# Fitting a minibinder to a GatB/YqeY domain

How can a small helical binder grip a surface that is partly oily and partly charged? On this bacterial GatB/YqeY domain-containing protein, methionine and phenylalanine lie among arginines and glutamates. Covering the nonpolar groups is generally favorable, but charges stripped of water need new partners.

Target sequence: MSLLERVQKDMVSAMKAKEELRLNAIRMIKAALLKHKADTMQEADEAAEMKILSSLIKQRRESADMFRKGGREDQALKEEAELKLIEGYMPAAAGEEEIERAIEAAMAETGITSLKQMGVVMKAAQAKLAGKRVDGKAMSEKVRSKLS

Starting 84-residue minibinder: GASKKEITIAQLRALLRRAIERAAAGNPDEARDHLRAFLEIFRNSEKGFKKSDVKRIHKRVEELVKKKPTFKEIEELFDEFLKL

Backbone model:
């Protein structure tokens, strides 16, 4: 089920339950997905979905920080409540063991042992972790360690 | 850190962005709520802006709060505010 299909279903549920805060978060995700489709003429794939969700989360986190620093706790709490609802749509994070196995499989599959070709190993490992959220810095550190 | 002016500008930008989102999503009541919050903060921080800009922005936001603002009207305000 695509993210757009999920949010459309959840919109009906939130409307029936009269959950206004949840409905607002869902509407923001839907609007961002529809804008992506209008801008690119394509439905968001999983990578685009994660980028869209990550961007919305980052914006809320930064705004909450600024509202709190400016003495607007009410607005900061509102941003944080929406942030948590949006986070519920993020895919699960890949565990360290999953990342290790993906890197090892990518190295075996590509035959690469040189840091010069680290990017190829990274791309192959990321493909094996499709559908999971991966900390790119943590993964690059692990790949670099195994190729050194 | 961010200076007090940088924090205020970030707050004002965030409020306009949320107002645009709410209007675009068909929720003008919440769009107006964010515009009212904008006025409250902007009124308390006028010293950081030119008086002519303050008068113009304040008047525009008050007009939008009294009606059903379209997301495009709020976008125009946002673009104008970014140039300050």
């Amino acid at each position: 089920m695509s993210l757009l299909e999920r949010v459309q279903k959840d919109m009906v549920s939130a409307m029936k339950a009269k959950e206004e805060l949840r409905l607002n978060a869902i509407r923001m995700i839907k609007a961002a997905l529809l804008k992506h489709k209008a801008d690119t003429m394509q439905e968001a794939d999983e990578a685009a979905e994660m980028k869209i969700l990550s961007s919305l989360i980052k914006q809320r986190r930064e705004s909450a920080d600024m509202f709190r620093k400016g003495g607007r706790e009410d607005q900061a709490l509102k941003e944080e409540a929406e942030l948590k609802l949006i986070e519920g749509y993020m895919p699960a994070a890949a565990g360290e063991e999953e990342i290790e196995r993906a890197i090892e499989a990518a190295m075996a599959e590509t035959g690469i042992t040189s840091l010069k070709q680290m990017g190829v190993v990274m791309k192959a490992a990321q493909a094996k972790l499709a559908g999971k959220r991966v900390d790119g810095k943590a993964m690059s550190e692990k790949v670099r360690s195994k190729l050194s | 850190g961010a200076s007090k002016k940088e924090i205020t500008i970030a707050q004002l930008r965030a409020l306009l962005r949320r107002a645009i989102e709410r209007a675009a999503a068909g929720n003008p009541d919440e769009a107006r709520d964010h515009l009212r919050a904008f006025l409250e903060i902007f009124r308390n921080s006028e010293k950081g802006f030119k008086k002519s800009d303050v008068k113009r922005i304040h008047k525009r936001v008050e007009e939008l709060v009294k009606k059903k603002p379209t997301f495009k009207e709020i976008e125009e305000l946002f673009d104008e505010f970014l140039k300050l």

All structures and binding changes here are computed, not measured. Replacements are always in the binder and are made on the running best, initially the starting design.

## Design 1

How would you classify Q11→E, R18→Q and A25→V: enhancing, neutral or detrimental?

Result: Strongly detrimental to predicted affinity, with no reliable placement on the target. All three sit in binder helix 1. Q11 lay against target M66 and F67, and A25 against target R27. R18 formed a hydrogen bond with target S63 and a salt bridge with target E79, a charge pairing that glutamine cannot supply.

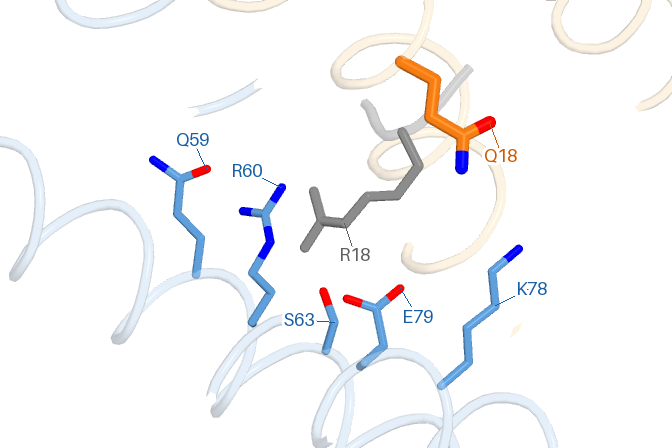
R18→Q near target S63 and E79, with the old side chain gray, the new one orange and target residues blue. These views use one predicted model apiece and draw its polar contacts as dashes; only those that persist from model to model count as bonds in the text.

## Design 2

With E21→D, R22→K and E30→D, is binding tighter or looser?

Result: Looser, the prediction says. D21 keeps the salt bridge to target R60, K22 pairs with target E79 and E82, and D30 trades target N24 for Q75 and K78. However, the binder shifts, and its I7, A10 and Q11 lose contacts with target K69, M66 and F67, respectively. The new polar pairings apparently do not repay that lost packing.

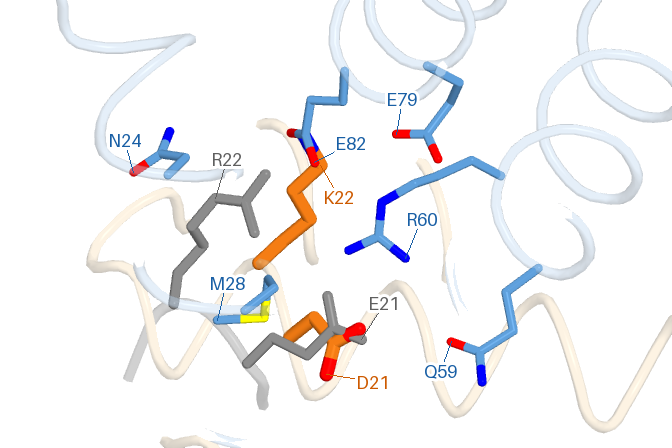
E21→D and R22→K near target M28, R60, E79 and E82.

## Design 3

Are R17→L, H34→Q and A37→E harmful or helpful?

Result: Very harmful, apparently, and the modelled complex becomes uncertain. The original residues only grazed target Q59, Q75 and R72, respectively, so their contacts do not explain the loss.

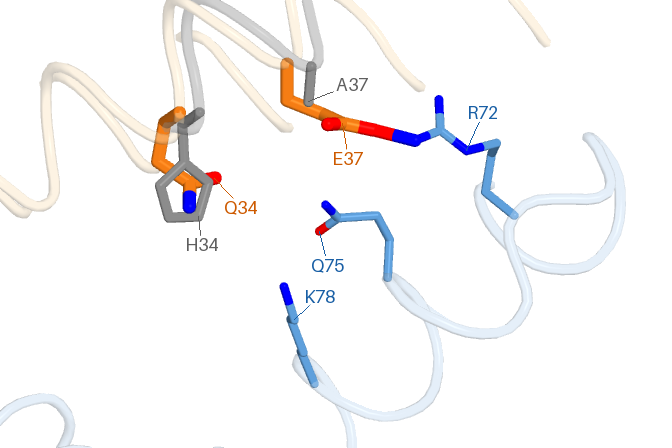
A37→E and H34→Q near target R72, Q75 and K78.

## Design 4

Are A14→L, E21→N and N27→D bad news for binding?

Result: Yes, predicted binding falls sharply, and no dependable pose emerges. Binder A14 touched target F67, while N27, in a loop, brushed target N24 and R27. Asparagine cannot keep binder E21's salt bridge to target R60, and leucine may fit poorly beside F67, but the effects cannot be separated.

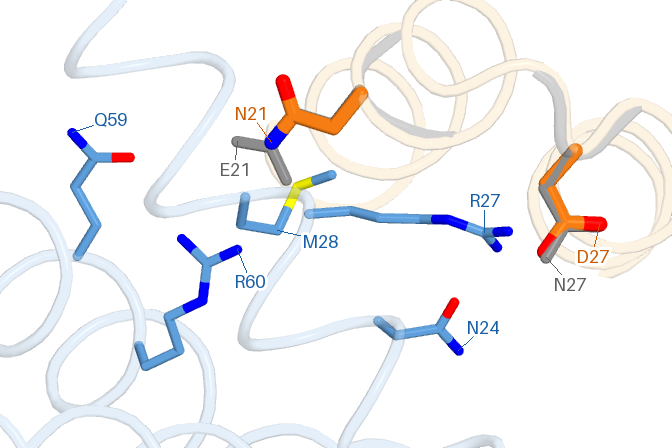
E21→N and N27→D, laid onto the earlier pose, near target N24, R27, M28 and R60.

## Design 5

How does a design with A14→I, E30→M and A37→N fare against the running best?

Result: It fares far better in the prediction and becomes the running best, carrying all three forward. Where alanine reached only target F67, I14 also covers S63 and M66. In binder helix 2, M30 rests against target N24, giving up a hydrogen bond but removing a negative charge near target E20. N37 gains a hydrogen bond to target Q75, and binder Q11 now bonds to the backbone of target M66 and F67. Fuller packing and less repulsion probably both contribute.

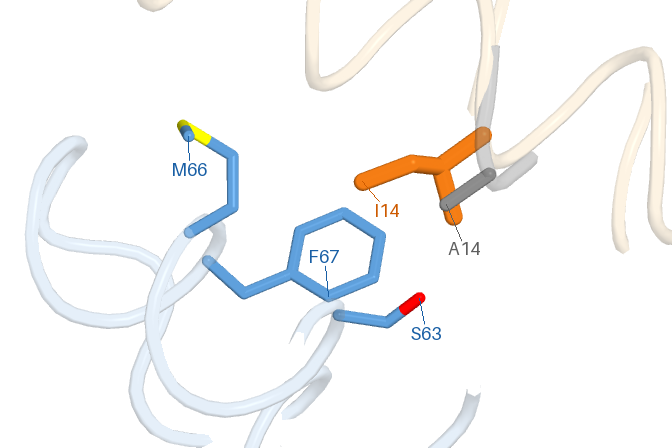
A14→I near target S63, M66 and F67.

## Design 6

Suppose only improvements are worth making. Do L15→F, R22→T and A25→E qualify?

Result: They don't; expected binding plunges, and the binder's position is unresolved. Binder L15 met target F67, R22 touched target M28 and paired with E82, and A25 skimmed target R27 and A31. Larger side chains at 15 or 25 may crowd the interface.

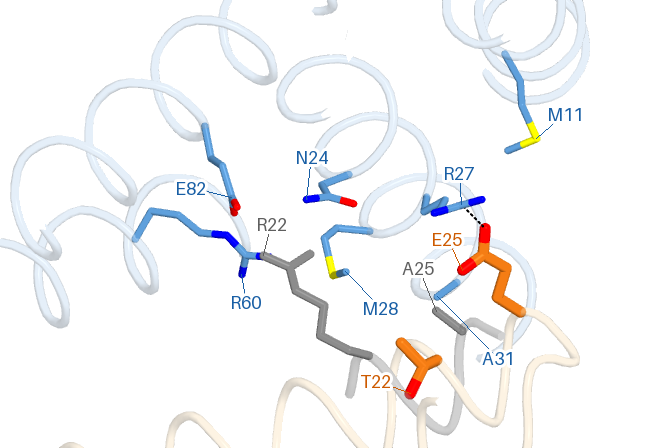
A25→E and R22→T near target R27, M28, A31 and E82.

## Design 7

Is the effect of I9→V, Q11→V and E21→Q enhancing, neutral or detrimental?

Result: Enhancing, by prediction, and this design becomes the running best with all three replacements. V11 gives up glutamine's backbone hydrogen bonds but stays against target M66 and F67, where a compact nonpolar group plausibly suits. Q21 keeps the contact with target M28 without carrying a charge, and position 9 has no lasting target contact before or after. The gain comes even though binder E40 loses its salt bridge to target R72.

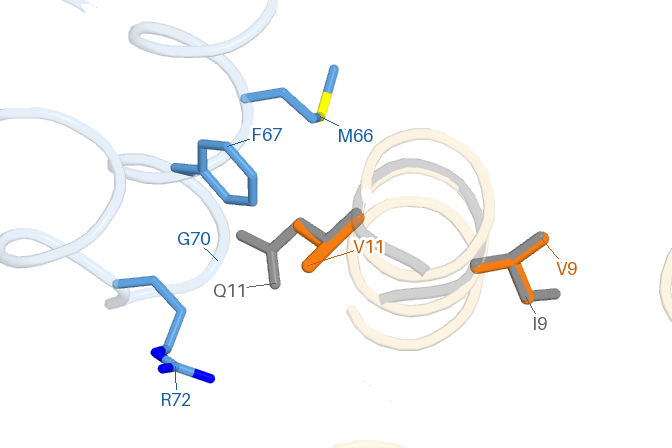
Q11→V and I9→V, with target M66, F67, G70 and R72.

## Design 8

Do V11→M, R18→H and I41→W tighten or loosen binding?

Result: They loosen predicted binding greatly. M11 extends its contacts to target G70, and W41 meets target R72 as isoleucine did. Shorter, mostly uncharged H18 makes only a hydrogen bond to target E79, losing arginine's salt bridge and its bond to target S63. That loss is a plausible cause, though the added bulk may also matter.

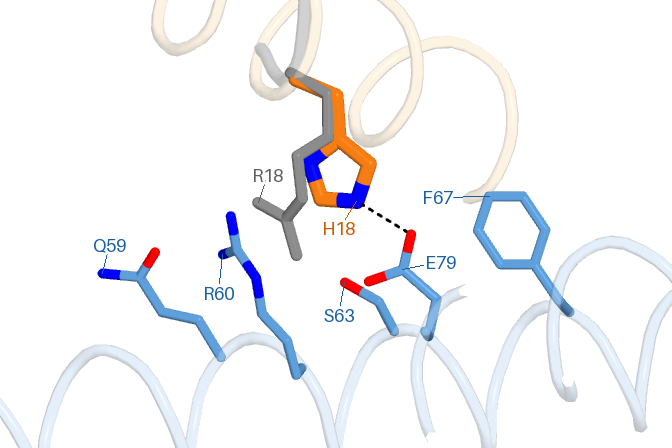
R18→H near target R60, S63 and E79.

## Design 9

Would I7→V, Q21→R and M30→L help or harm?

Result: They appear to harm badly, leaving no credible modelled complex. Binder I7, Q21 and M30 rested against target K69, M28 and N24, respectively. Valine and leucine have less reach, and arginine brings positive charge toward a region that includes target R60; any of these could contribute.

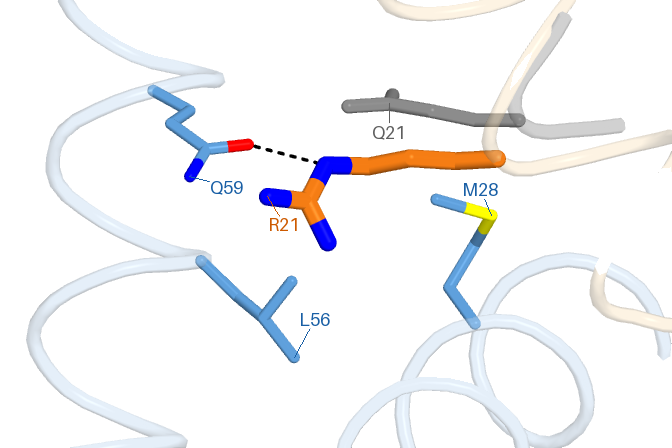
Q21→R near target M28, L56 and Q59.

## Design 10

Do A2→L, D29→N and E76→D spell trouble?

Result: No, predicted binding is about the same, and the running best stays. L2, near the binder's tip, picks up a contact with target M66 to no evident benefit. Binder positions 29 and 76 make no steady contact in either form.

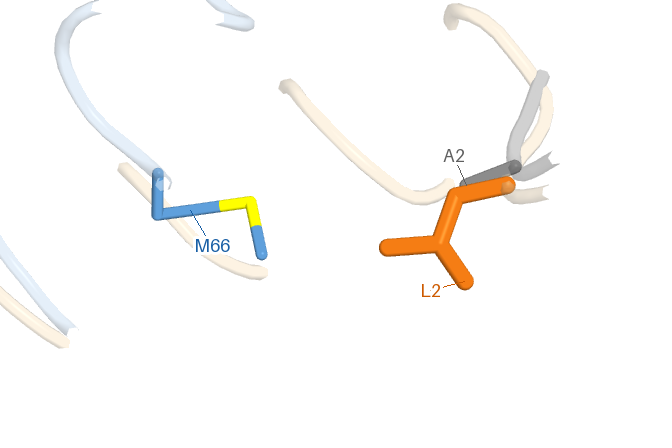
A2→L near target M66.

## Design 11

How do L15→S, R22→D and F78→L compare with the running best?

Result: About equally in the prediction, so they are not kept. S15 only grazes target F67, D22 loses the salt bridge to target E82, and binder position 78 stays off the interface. Binder R18 picks up E82 while releasing target S63, which may compensate. Leucine 15 and arginine 22 both look dispensable in this combination.

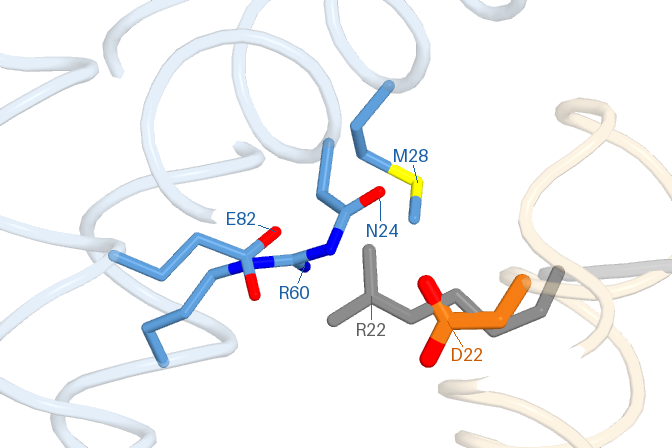
R22→D near target M28, R60 and E82.

## Design 12

If only a gain justifies the cost, do A10→K, L15→S and S52→K make the cut?

Result: They don't; computed binding is essentially flat. K10 touches target M66 as alanine did, perhaps through its hydrocarbon stem. S15 again loosens the contact with target F67, and binder position 52, in helix 3, remains clear of the target.

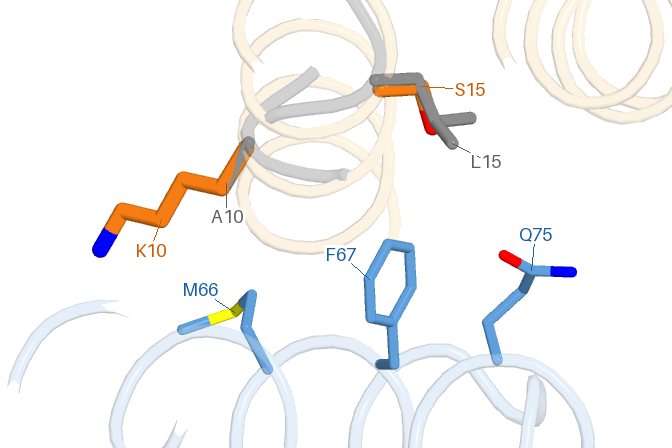
A10→K and L15→S near target M66, F67 and Q75.

## Design 13

Would you call I14→D, L15→V and Q21→I enhancing, neutral or detrimental?

Result: Severely detrimental in the prediction, with no convincing docking. Binder L15 touched target F67, and Q21 touched target M28. The leading suspect is D14, which puts a charge where isoleucine covered target S63, M66 and F67. Aspartate also supports helices poorly.

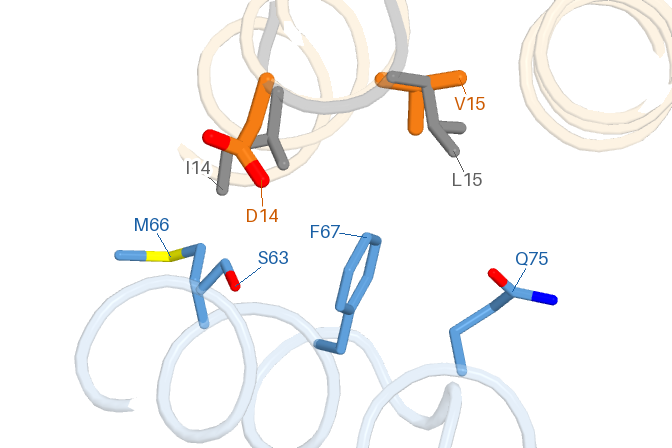
I14→D and L15→V, laid onto the earlier pose, near target S63, M66 and F67.

## Design 14

Does a binder with A10→P, L15→I and A25→Q hold more tightly or more loosely?

Result: Far more loosely, by prediction, and its placement is uncertain. The old residues met target M66, F67 and R27, respectively. Proline lacks the backbone NH needed for helical hydrogen bonding and may distort binder helix 1, while glutamine may be too large at 25.

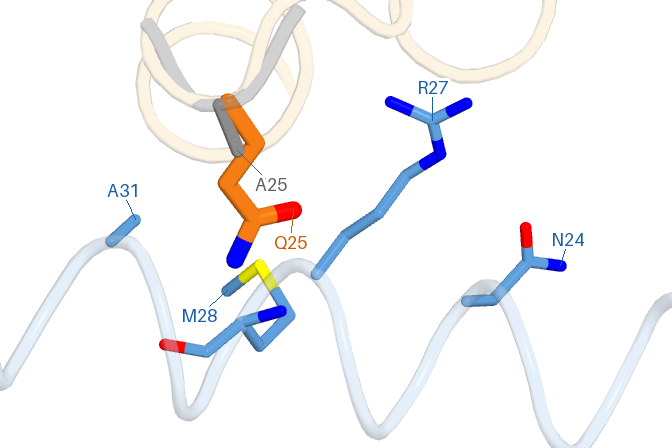
A25→Q, laid onto the earlier pose, near target R27, M28 and A31.

## Design 15

Is the combination A10→P, L15→A and E40→R harmful or helpful?

Result: Very harmful, it seems, as the modelled binder finds no settled position. Alanine shortens the side chain facing target F67, although similarly small serine was tolerated. Binder E40 only brushed target R72, which arginine could repel. Proline beside target M66 is again a likely cause.

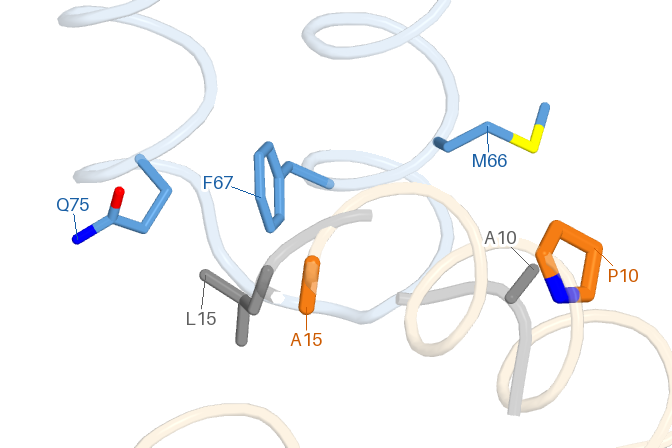
A10→P and L15→A near target M66, F67 and Q75.

## Design 16

Should V11→W, A25→I and M30→Y worry us?

Result: Yes, expected binding drops steeply, with no trustworthy pose. Each adds bulk at an existing contact: binder 11 with target M66 and F67, 25 with R27, and 30 with N24. Crowding is a reasonable inference, though its location is unclear.

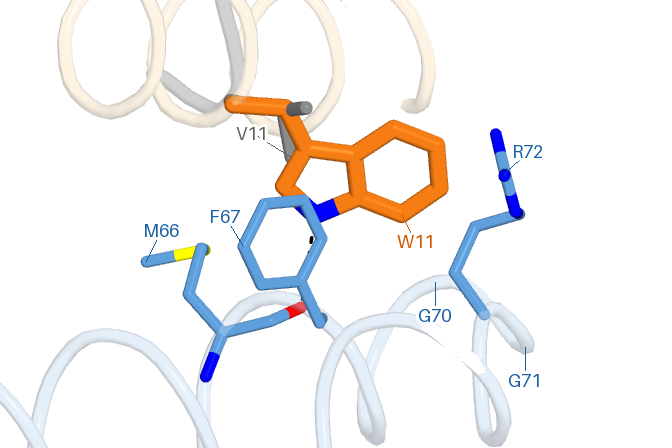
V11→W near target M66, F67, G70 and R72.

## Design 17

How well does a design with I14→M, L15→I and R18→K do?

Result: Far worse in the prediction, and the complex is poorly defined. The replacements at 14 and 15 remain nonpolar but reshape the surface facing target F67. Lysine keeps the charge but lacks arginine's broad guanidinium group, so it may be unable to link target S63 and E79.

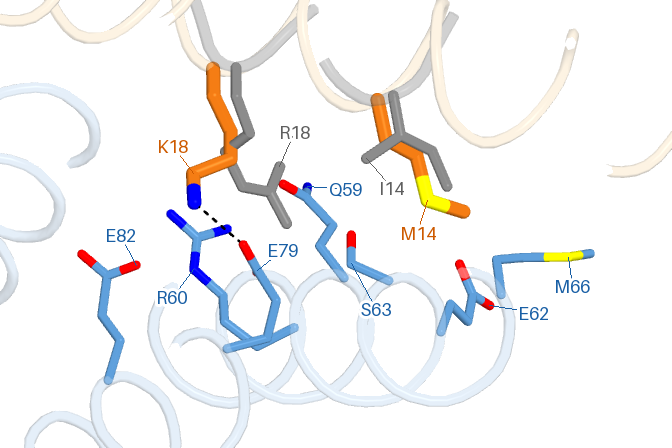
R18→K and I14→M near target S63, M66, E79 and E82.

## Design 18

On a budget reserved for stronger binders, do A10→G, L15→M and I41→L qualify?

Result: They don't; predicted binding hardly moves. G10 nearly loses touch with target M66, as does L41 with target R72. Flexible M15 keeps target F67 and also reaches R72, while binder R18 and Q21 gain hydrogen bonds to target Q59. Gains and losses may cancel.

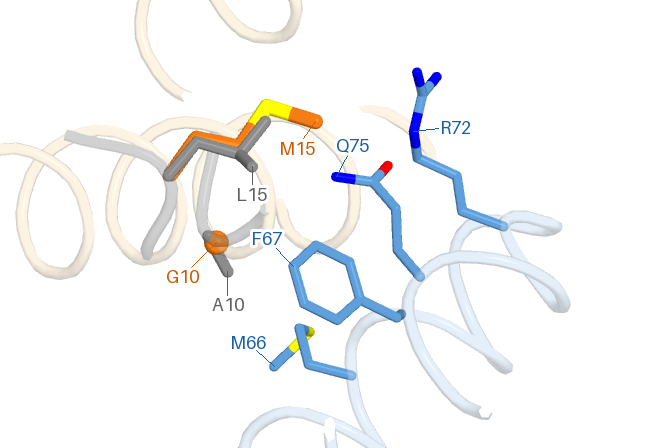
L15→M and A10→G near target M66, F67 and R72.

## Design 19

Which describes I14→A, R18→Q and E40→F: enhancing, neutral or detrimental?

Result: Strongly detrimental to computed affinity, with no secure placement. Alanine offers less cover for target S63, M66 and F67, and glutamine cannot form a salt bridge with target E79. These likely matter more than the slight contact binder E40 had with target R72.

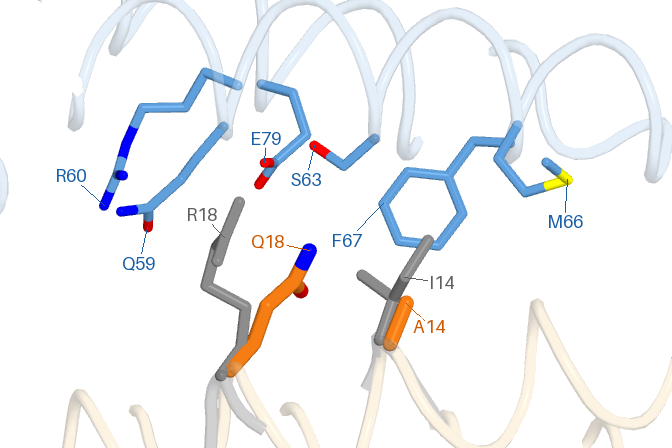
R18→Q and I14→A, laid onto the earlier pose, near target S63, M66, F67 and E79.

## What this target wants

The best overall is design 7, which carries Q11→V, A14→I, E21→Q, E30→M, A37→N and I9→V. Its modelled interface is confident, and its predicted binding is far better than the starting design's.

Final sequence: GASKKEITVAVLRILLRRAIQRAAAGNPDMARDHLRNFLEIFRNSEKGFKKSDVKRIHKRVEELVKKKPTFKEIEELFDEFLKL

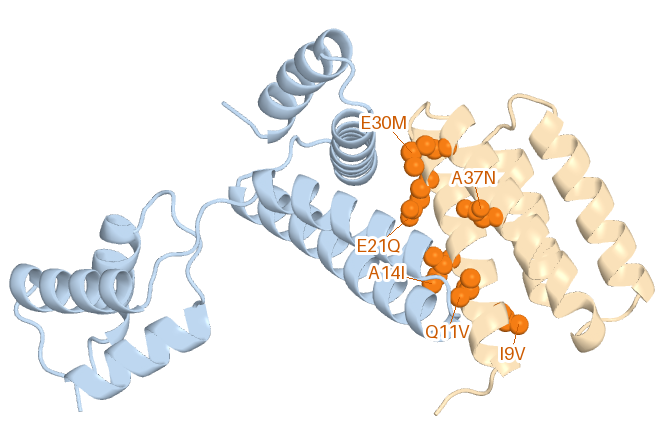
The final complex, with the target pale blue, the binder pale orange and side chains that differ from the start as orange spheres.

Because replacements came in groups, each position's preference is an inference. The predictions favor an interface carried by binder helix 1, with compact, branched V11 and I14 against target M66 and F67. They also favor arginine at binder 18, linking target S63 and E79; every design replacing it does far worse.

Further along, they favor neutral Q21 against target M28, small A25 against target R27, and flexible M30 against target N24. Binder I7 and I41 flank the site at target K69 and R72. Some binder positions allow more freedom: 10 tolerates lysine or glycine, 15 serine or methionine, and 22 aspartate, though none of those designs improves predicted binding.

The predictions argue against proline at binder 10, charge or extra bulk at 11, charge at 14, and anything larger than alanine at 25. Nonpolar character alone seems insufficient, since designs with leucine or methionine at 14, or valine, isoleucine or phenylalanine at 15, all fare badly. Above all, they favor a close fit over target M66 and F67, with the neighboring arginine salt bridge intact.